# Mutating a nanobody against an Endozoicomonadaceae topoisomerase II

A tyrosine on a helix is the landmark of this site, which also takes in aliphatic side chains and a second helical stretch bearing an aspartate and a lysine. The target is topoisomerase II from Endozoicomonadaceae, possibly a single domain of it, and the binder is a nanobody (VHH).

Target sequence: MNKATFSISLSSQQVLQYYQGKKNRVQVNAREGFSMSIPYDILLKYVTREGVHGTFEISYGSDGKLGELRKIG

Starting nanobody: EVQLVESGGGLVKPGGSLRLSCAASGFALRDGVNFWFRQAPGKEREFVSAINIRGVTFYADSVKGRFTISRDNAKNSLYLQMNSLRAEDTAVYYCVTRELRGLTLTTYWGQGTLVTVSS

Here is the predicted structure of the unmutated complex.
């Protein structure tokens, strides 16, 4: 299992775009030096009134299948 | 078996109020994000409101200030209080839940309840 670390800062207005169906993926830049496109829905339980803000770690397989997501900061 | 059953729709005059209910069975509403969507005749389905697991609410600009979403976890029910209704609110209203278990996303839709706003 590989791991990637990235930061997210989505305002509440940006979160609304996902609920409106205008977007479904979030583009992130991993600290490991590559970019990823992740489904917004894995962030659902971290959404607050201010949007989604934090640093996250995600595991993934060599086939690209996503594993666990953790908020680390 | 998962079910979402909407009720409370009907005919109401402009300026009136209506309260929609959605009873869920087979899963807990609090484990997902719960939505109201609506579809007017001849139009695409549109987002109305959402409430998430933490109780944070979201509204489309067209209903903000007039509609209030709420959830009663003990009754496993979702509500939409609709005030100051207008003709453009006429639509079939759908209760929707998106549940993420691990990384598997599942979306459940109710059958809908019709709201008609007419003078």
């Amino acid at each position: 299992m590989n791991k990637a670390t990235f930061s997210i800062s989505l305002s509440s207005q940006q979160v609304l775009q996902y609920y409106q169906g205008k977007k479904n993926r979030v583009q992130v830049n991993a600290r490991e030096g590559f970019s990823m496109s992740i489904p917004y829905d894995i962030l659902l339980k971290y959404v607050t009134r201010e949007g989604v803000h934090g640093t996250f770690e995600i595991s993934y397989g060599s086939d690209g299948k996503l594993g666990e997501l953790r908020k680390i900061g | 078996e998962v079910q979402l059953v909407e009720s409370g729709g009907g005919l109401v005059k402009p300026g009136g109020s209506l309260r929609l209910s959605c009873a869920a069975s087979g899963f807990a509403l609090r484990d997902g994000v719960n939505f109201w969507f609506r579809q007017a005749p001849g139009k695409e389905r549109e987002f109305v409101s959402a409430i998430n697991i933490r109780g944070v609410t979201f509204y489309a600009d067209s209903v903000k200030g007039r509609f209030t979403i709420s959830r009663d976890n003990a009754k496993n029910s979702l509500y939409l209080q609709m005030n100051s209704l207008r003709a453009e609110d006429t639509a079939v209203y759908y209760c929707v839940t998106r549940e993420l278990r691990g990384l598997t996303l599942t979306t459940y839709w109710g059958q809908g309840t019709l709201v008609t706003v007419s003078s």

Every structure and every effect on binding here was computed, and none was measured. Numbering runs sequentially along each chain and follows no antibody scheme.

## 1. Y59S

A note on Y59S, in CDR2: predicted binding went down. Neither the starting nanobody nor this candidate could be placed reliably on the target, so there were no contacts to explain the drop. The starting design was retained.

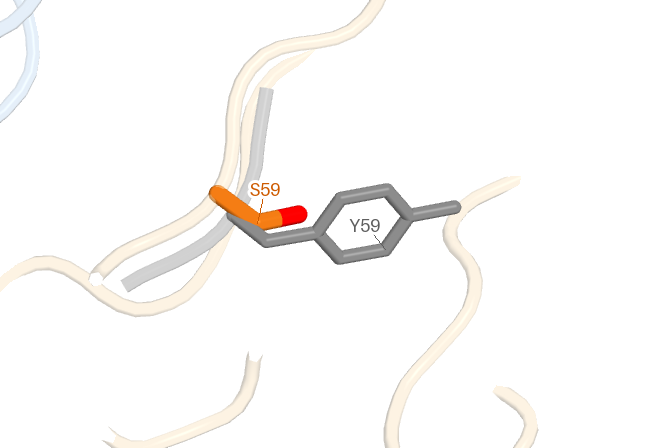
Y59S, with the old side chain gray and the new one orange; target residues, blue in close-ups, are too distant to appear here. The close-ups each come from a single predicted structure, whose polar contacts are dashed; some don't hold up in repeat predictions, and the text doesn't count them.

## 2. R54N

Making R54N in CDR2 left the predicted grip about unchanged. The binding position was as uncertain with a short, neutral amide as with the long, charged arginine, and the mutation was dropped.

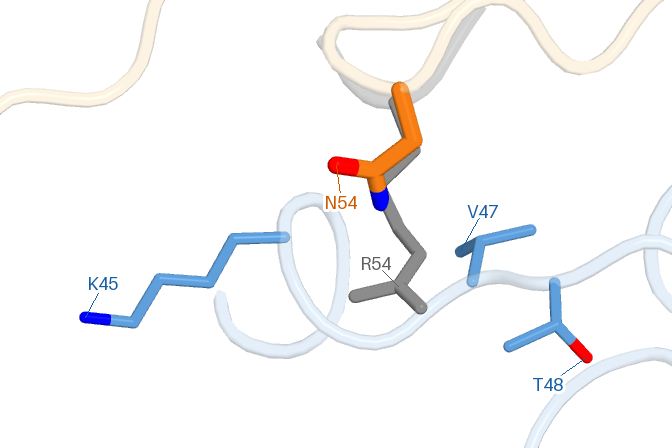
R54N with target Lys45, Val47 and Thr48.

## 3. A50V

With A50V introduced in CDR2, predicted affinity rose. The nanobody now had a well-defined position, with its Val50 resting against target Tyr19. Valine's extra methyl groups probably reached a ring surface that alanine covered poorly. This became the best design so far.

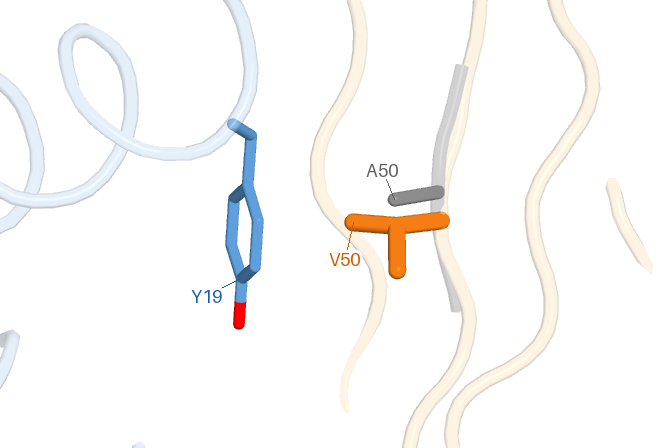
A50V with target Tyr19.

## 4. V56N

After V56N, also in CDR2, the modelled interface was plausibly less stable. The binder's Val56 had lain against Thr48 and Arg49 in a target loop, whereas with asparagine the whole placement became uncertain again. Valine may suit the carbon portions of those side chains better than a polar amide does, and it stayed.

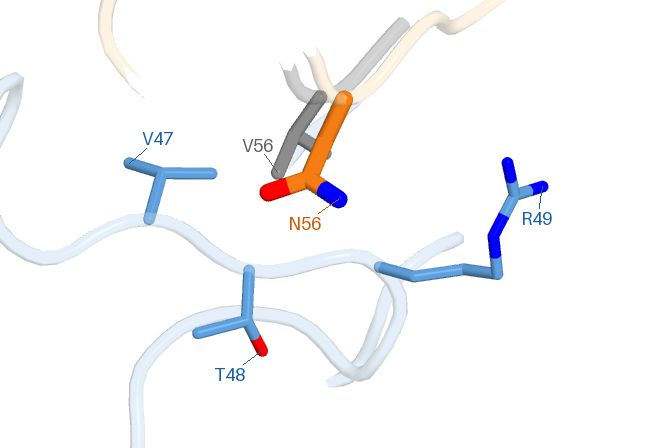
V56N with target Val47, Thr48 and Arg49.

## 5. F58W

F58W, in CDR2, was worth a look, because it greatly improved predicted binding. Phenylalanine had touched target Ser12, Val15, Tyr19 and Val47. Tryptophan kept the nonpolar contacts, reached Leu16 and hydrogen bonded to both the backbone and side chain of Ser12. The binder's Arg54 also gained a hydrogen bond to the backbone of target Val47.

An indole offers a broader face than a phenyl ring, plus an NH donor, which likely suited this hydrophobic patch with a polar edge. F58W joined A50V in the best design so far.

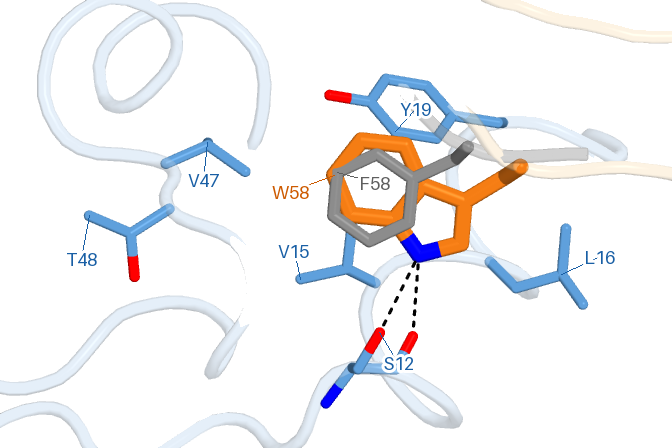
F58W with target Ser12, Val15, Leu16, Tyr19 and Val47.

## 6. W58M

W58M yielded a far looser predicted binder. Methionine still met target Ser12, Val15 and Tyr19, but gave up Leu16, Val47 and the Ser12 hydrogen bonds. The binder's Arg54 also lost its hold on target Val47 and Thr48. A slim, flexible chain apparently could not replace the rigid indole, so Trp58 remained.

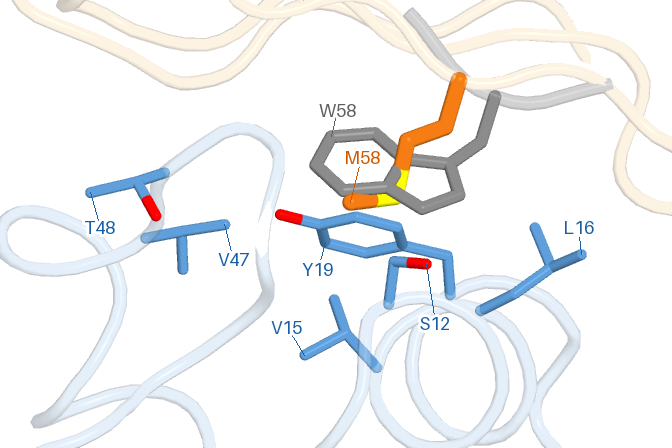
W58M with target Ser12, Val15, Leu16, Tyr19 and Val47.

## 7. L100K

As for L100K, in CDR3, predicted binding went down sharply. Leucine had sat against target Ile42, while lysine only grazed Glu68. The binder's Leu103 also came away from target Ile42 and Leu66. A charge was probably unwelcome beside this nonpolar surface and may have shifted the loop. Leu100 was kept.

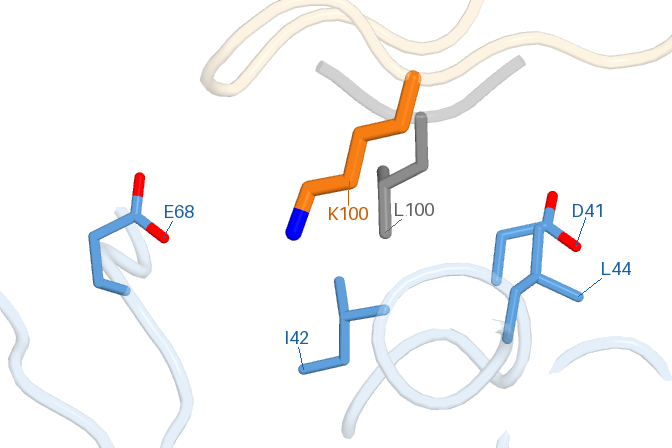
L100K with target Asp41, Ile42, Leu44 and Glu68.

## 8. R54Y

Grafting R54Y onto the best design so far left its modelled grip much the same. Arginine had hydrogen bonded to the target backbone at Lys45 and Val47 and leaned on Thr48. Tyrosine kept the Lys45 bond and lay against that lysine instead. The trade seemed roughly even, and Arg54 stayed.

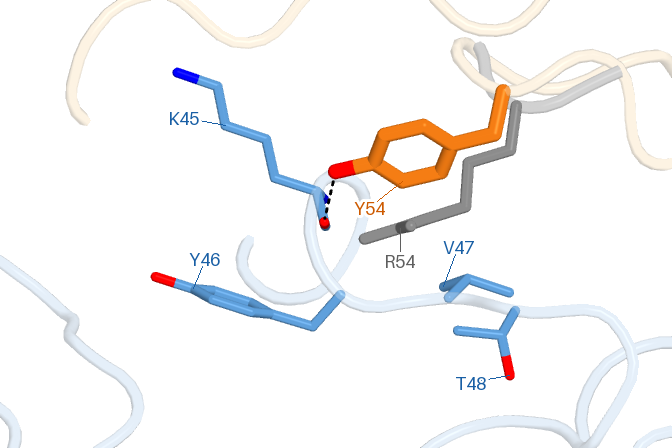
R54Y with target Lys45, Tyr46, Val47 and Thr48.

## 9. R98K

With R98K introduced in CDR3, computed affinity rose. Both arginine and lysine formed a salt bridge with target Asp41, so the contacts did not explain the gain. Lysine's smaller charged group may simply have fitted more easily. R98K was carried forward with A50V and F58W.

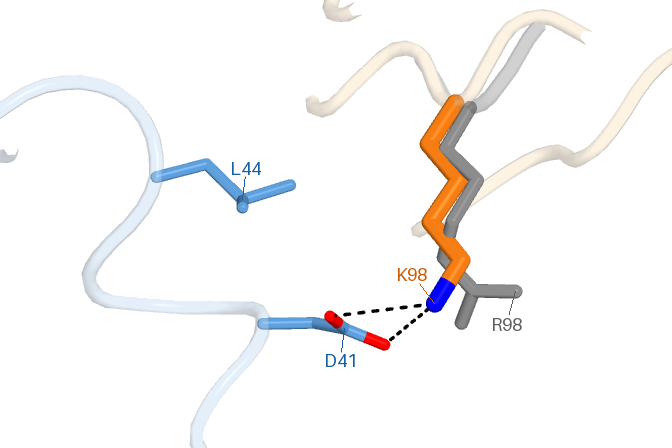
R98K with target Asp41 and Leu44.

## 10. L100Y

The predicted interface after L100Y was plausibly less stable. Tyrosine settled against target Lys45 in place of Ile42, and the binder's Leu103 lost target Ile42, Leu66 and Glu68. Tyrosine is uncharged, so shape as well as charge seemed to matter at this position. The candidate was set aside.

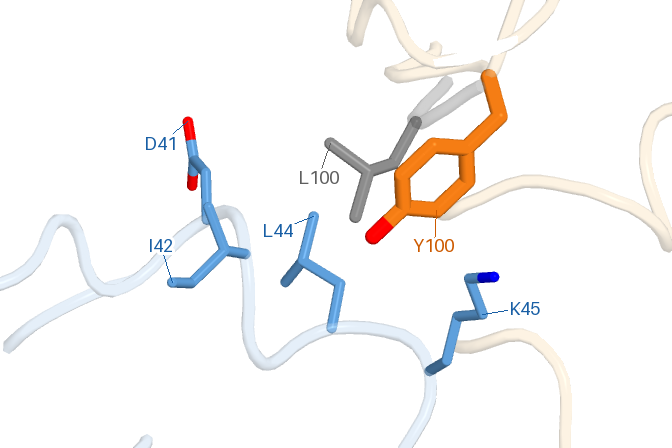
L100Y with target Asp41, Ile42, Leu44 and Lys45.

## 11. N52F

N52F, in CDR2, was worth a look, because it severely impaired predicted binding. Asparagine's hydrogen bond to the backbone of target Val47 gave way to ring contacts with Tyr19 and Val47. The binder's Val50 lost target Tyr19, and its Ile53 and Arg54 lost their contacts with target Lys45.

New packing of binder Trp58 on target Ser12, and binder Lys98 on target Leu44, did not compensate. The bulky ring probably crowded its neighbours while leaving a backbone group without its partner. Asn52 stayed.

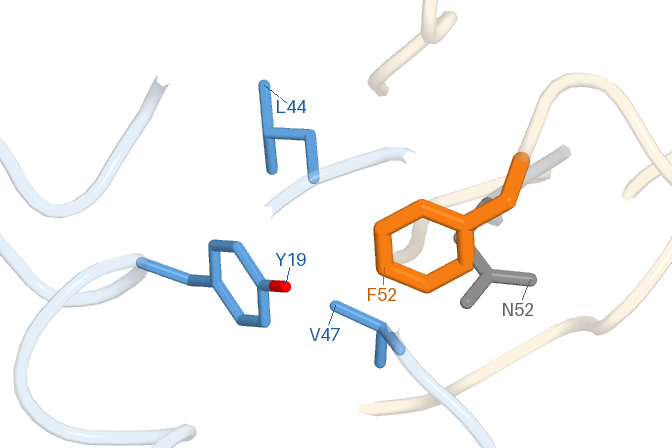
N52F with target Tyr19, Leu44 and Val47.

## 12. L100R

L100R gave a binder expected to hold the target more loosely. Arginine still touched target Ile42, but the binder's Leu103 again lost target Ile42 and Leu66, and its Ile53 lost target Lys45. Reaching Ile42 was evidently not enough. Compact, nonpolar leucine probably fitted the loop better than any of its replacements, and it was retained.

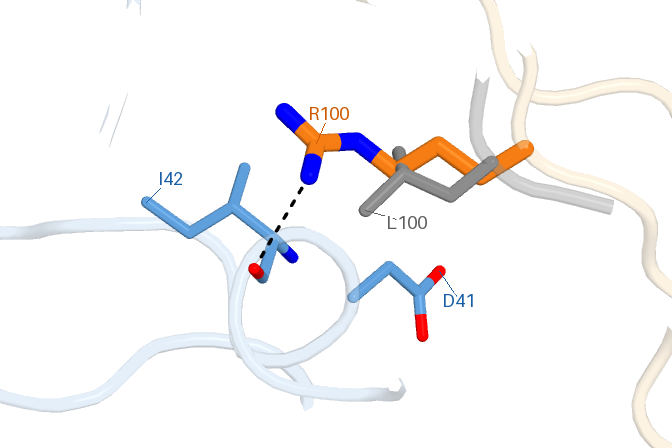
L100R with target Asp41 and Ile42.

## 13. R54Y

A note on R54Y, this time with the binder's Lys98 present: predicted binding stayed about level. Tyrosine again kept the backbone bond to target Lys45 and exchanged the Val47 bond and Thr48 contact for packing against that lysine. The best design so far kept Arg54.

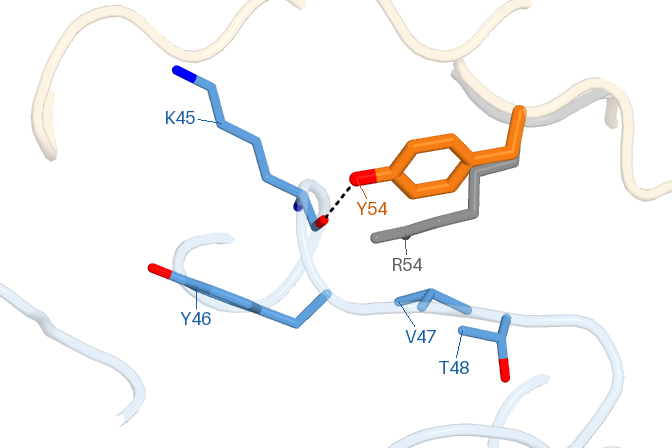
R54Y with target Lys45, Tyr46, Val47 and Thr48.

## 14. A28T

Adding A28T, in CDR1, left the computed grip essentially unchanged. Neither alanine nor threonine made lasting contact with the target, which probably explains the indifference. The mutation was not carried forward.

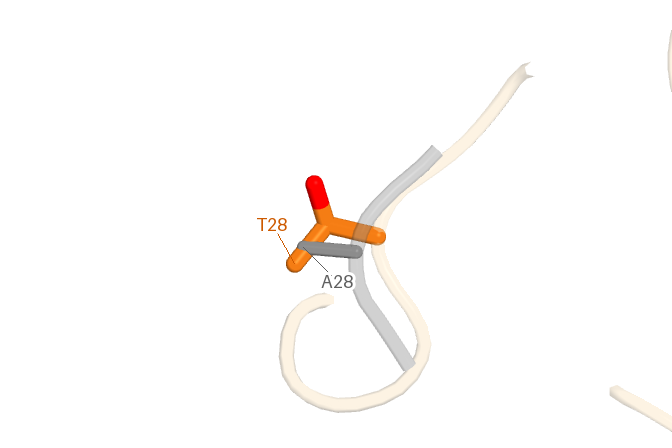
A28T, with no target residue near enough to draw.

## 15. W58I

With W58I introduced, predicted affinity fell steeply. Of tryptophan's target partners, isoleucine kept only Tyr19. The binder's framework Phe47 lost target Gln20 and its Arg54 lost target Thr48, although its Lys98 picked up target Leu44. A short, branched side chain seemed unable to span the patch, however hydrophobic. Trp58 stayed.

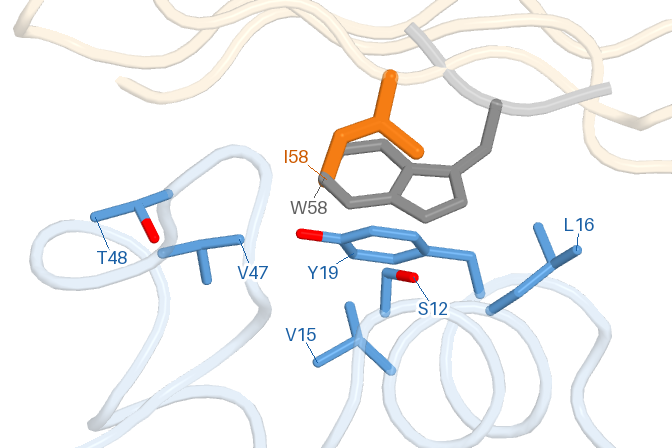
W58I with target Ser12, Val15, Leu16, Tyr19 and Val47.

## 16. L105V

After L105V, in CDR3, the modelled interface was plausibly as stable as before. Either side chain rested against target Asp41. The binder's Leu100 moved from target Ile42 to Leu44, its Lys98 also met Leu44, and its Leu103 reached target Leu69. The loop appeared able to repack at little cost, but Leu105 was kept.

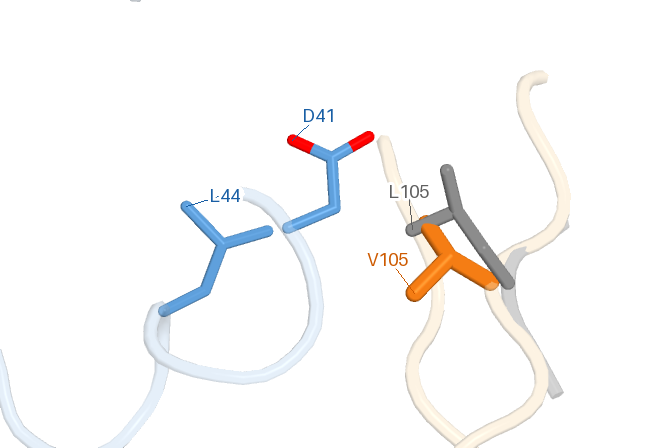
L105V with target Asp41 and Leu44.

## 17. L103S

L103S, in CDR3, was worth a look, because it hardly moved predicted binding. Leucine had covered target Ile42, Leu66, Gly67 and Glu68. Serine touched only Gly67, while the binder's Arg54 gained contact with target Tyr46.

The binder's Leu103 stayed, but its packing looked dispensable. Losing that packing was therefore unlikely to be the whole reason the mutations at binder position 100 fared badly.

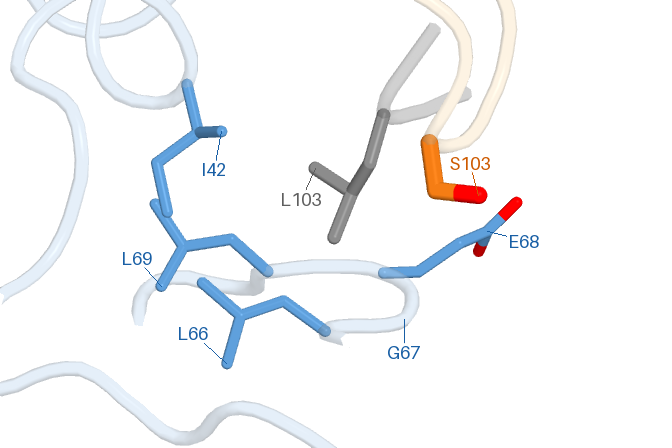
L103S with target Ile42, Leu66, Gly67, Glu68 and Leu69.

## 18. W58F

W58F, a return to the starting residue, yielded a looser predicted binder. Phenylalanine touched target Ser12, Val15, Tyr19 and Val47, but lacked the Leu16 contact and the Ser12 hydrogen bonds. The binder's Arg54 lost its bond to target Lys45 and its contact with Thr48, while binder Lys98 gained target Leu44.

The penalty was milder than with methionine or isoleucine, suggesting that an aromatic ring supplied part of tryptophan's benefit. Trp58 was retained.

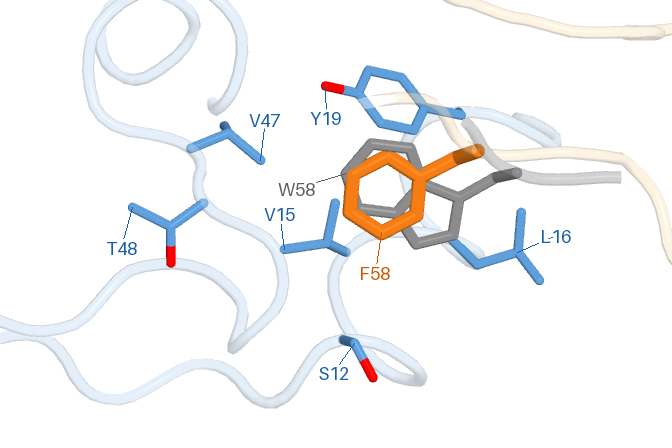
W58F with target Ser12, Val15, Leu16, Tyr19 and Val47.

## What this target wants from a binder

The best design overall carried A50V, F58W and R98K. It had a confidently modelled interface and was predicted to bind far better than the start.

Final nanobody: EVQLVESGGGLVKPGGSLRLSCAASGFALRDGVNFWFRQAPGKEREFVSVINIRGVTWYADSVKGRFTISRDNAKNSLYLQMNSLRAEDTAVYYCVTKELRGLTLTTYWGQGTLVTVSS

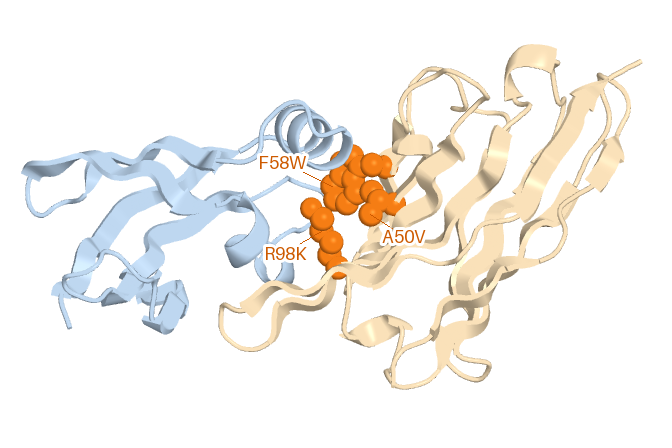
The final complex, with the target pale blue, the binder pale orange and the mutated side chains as orange spheres.

The predictions favored a CDR2 that covers the hydrophobic surface around target Tyr19 and satisfies nearby polar groups. The clearest preference was tryptophan at binder position 58, broad enough to span the patch and able to hydrogen bond to target Ser12. Around it, they favored valine at 50 against target Tyr19, asparagine at 52 for the backbone of target Val47, and valine at 56 beside target Arg49. In CDR3, they preferred lysine over arginine at 98, opposite target Asp41, and leucine at 100, near target Ile42.

Binder positions 28, 54, 103 and 105 tolerated the substitutions tried. The predictions argued against shrinking the side chain at 58, putting a bulky ring at 52, placing a polar amide at 56, or using a long cationic or aromatic side chain at 100.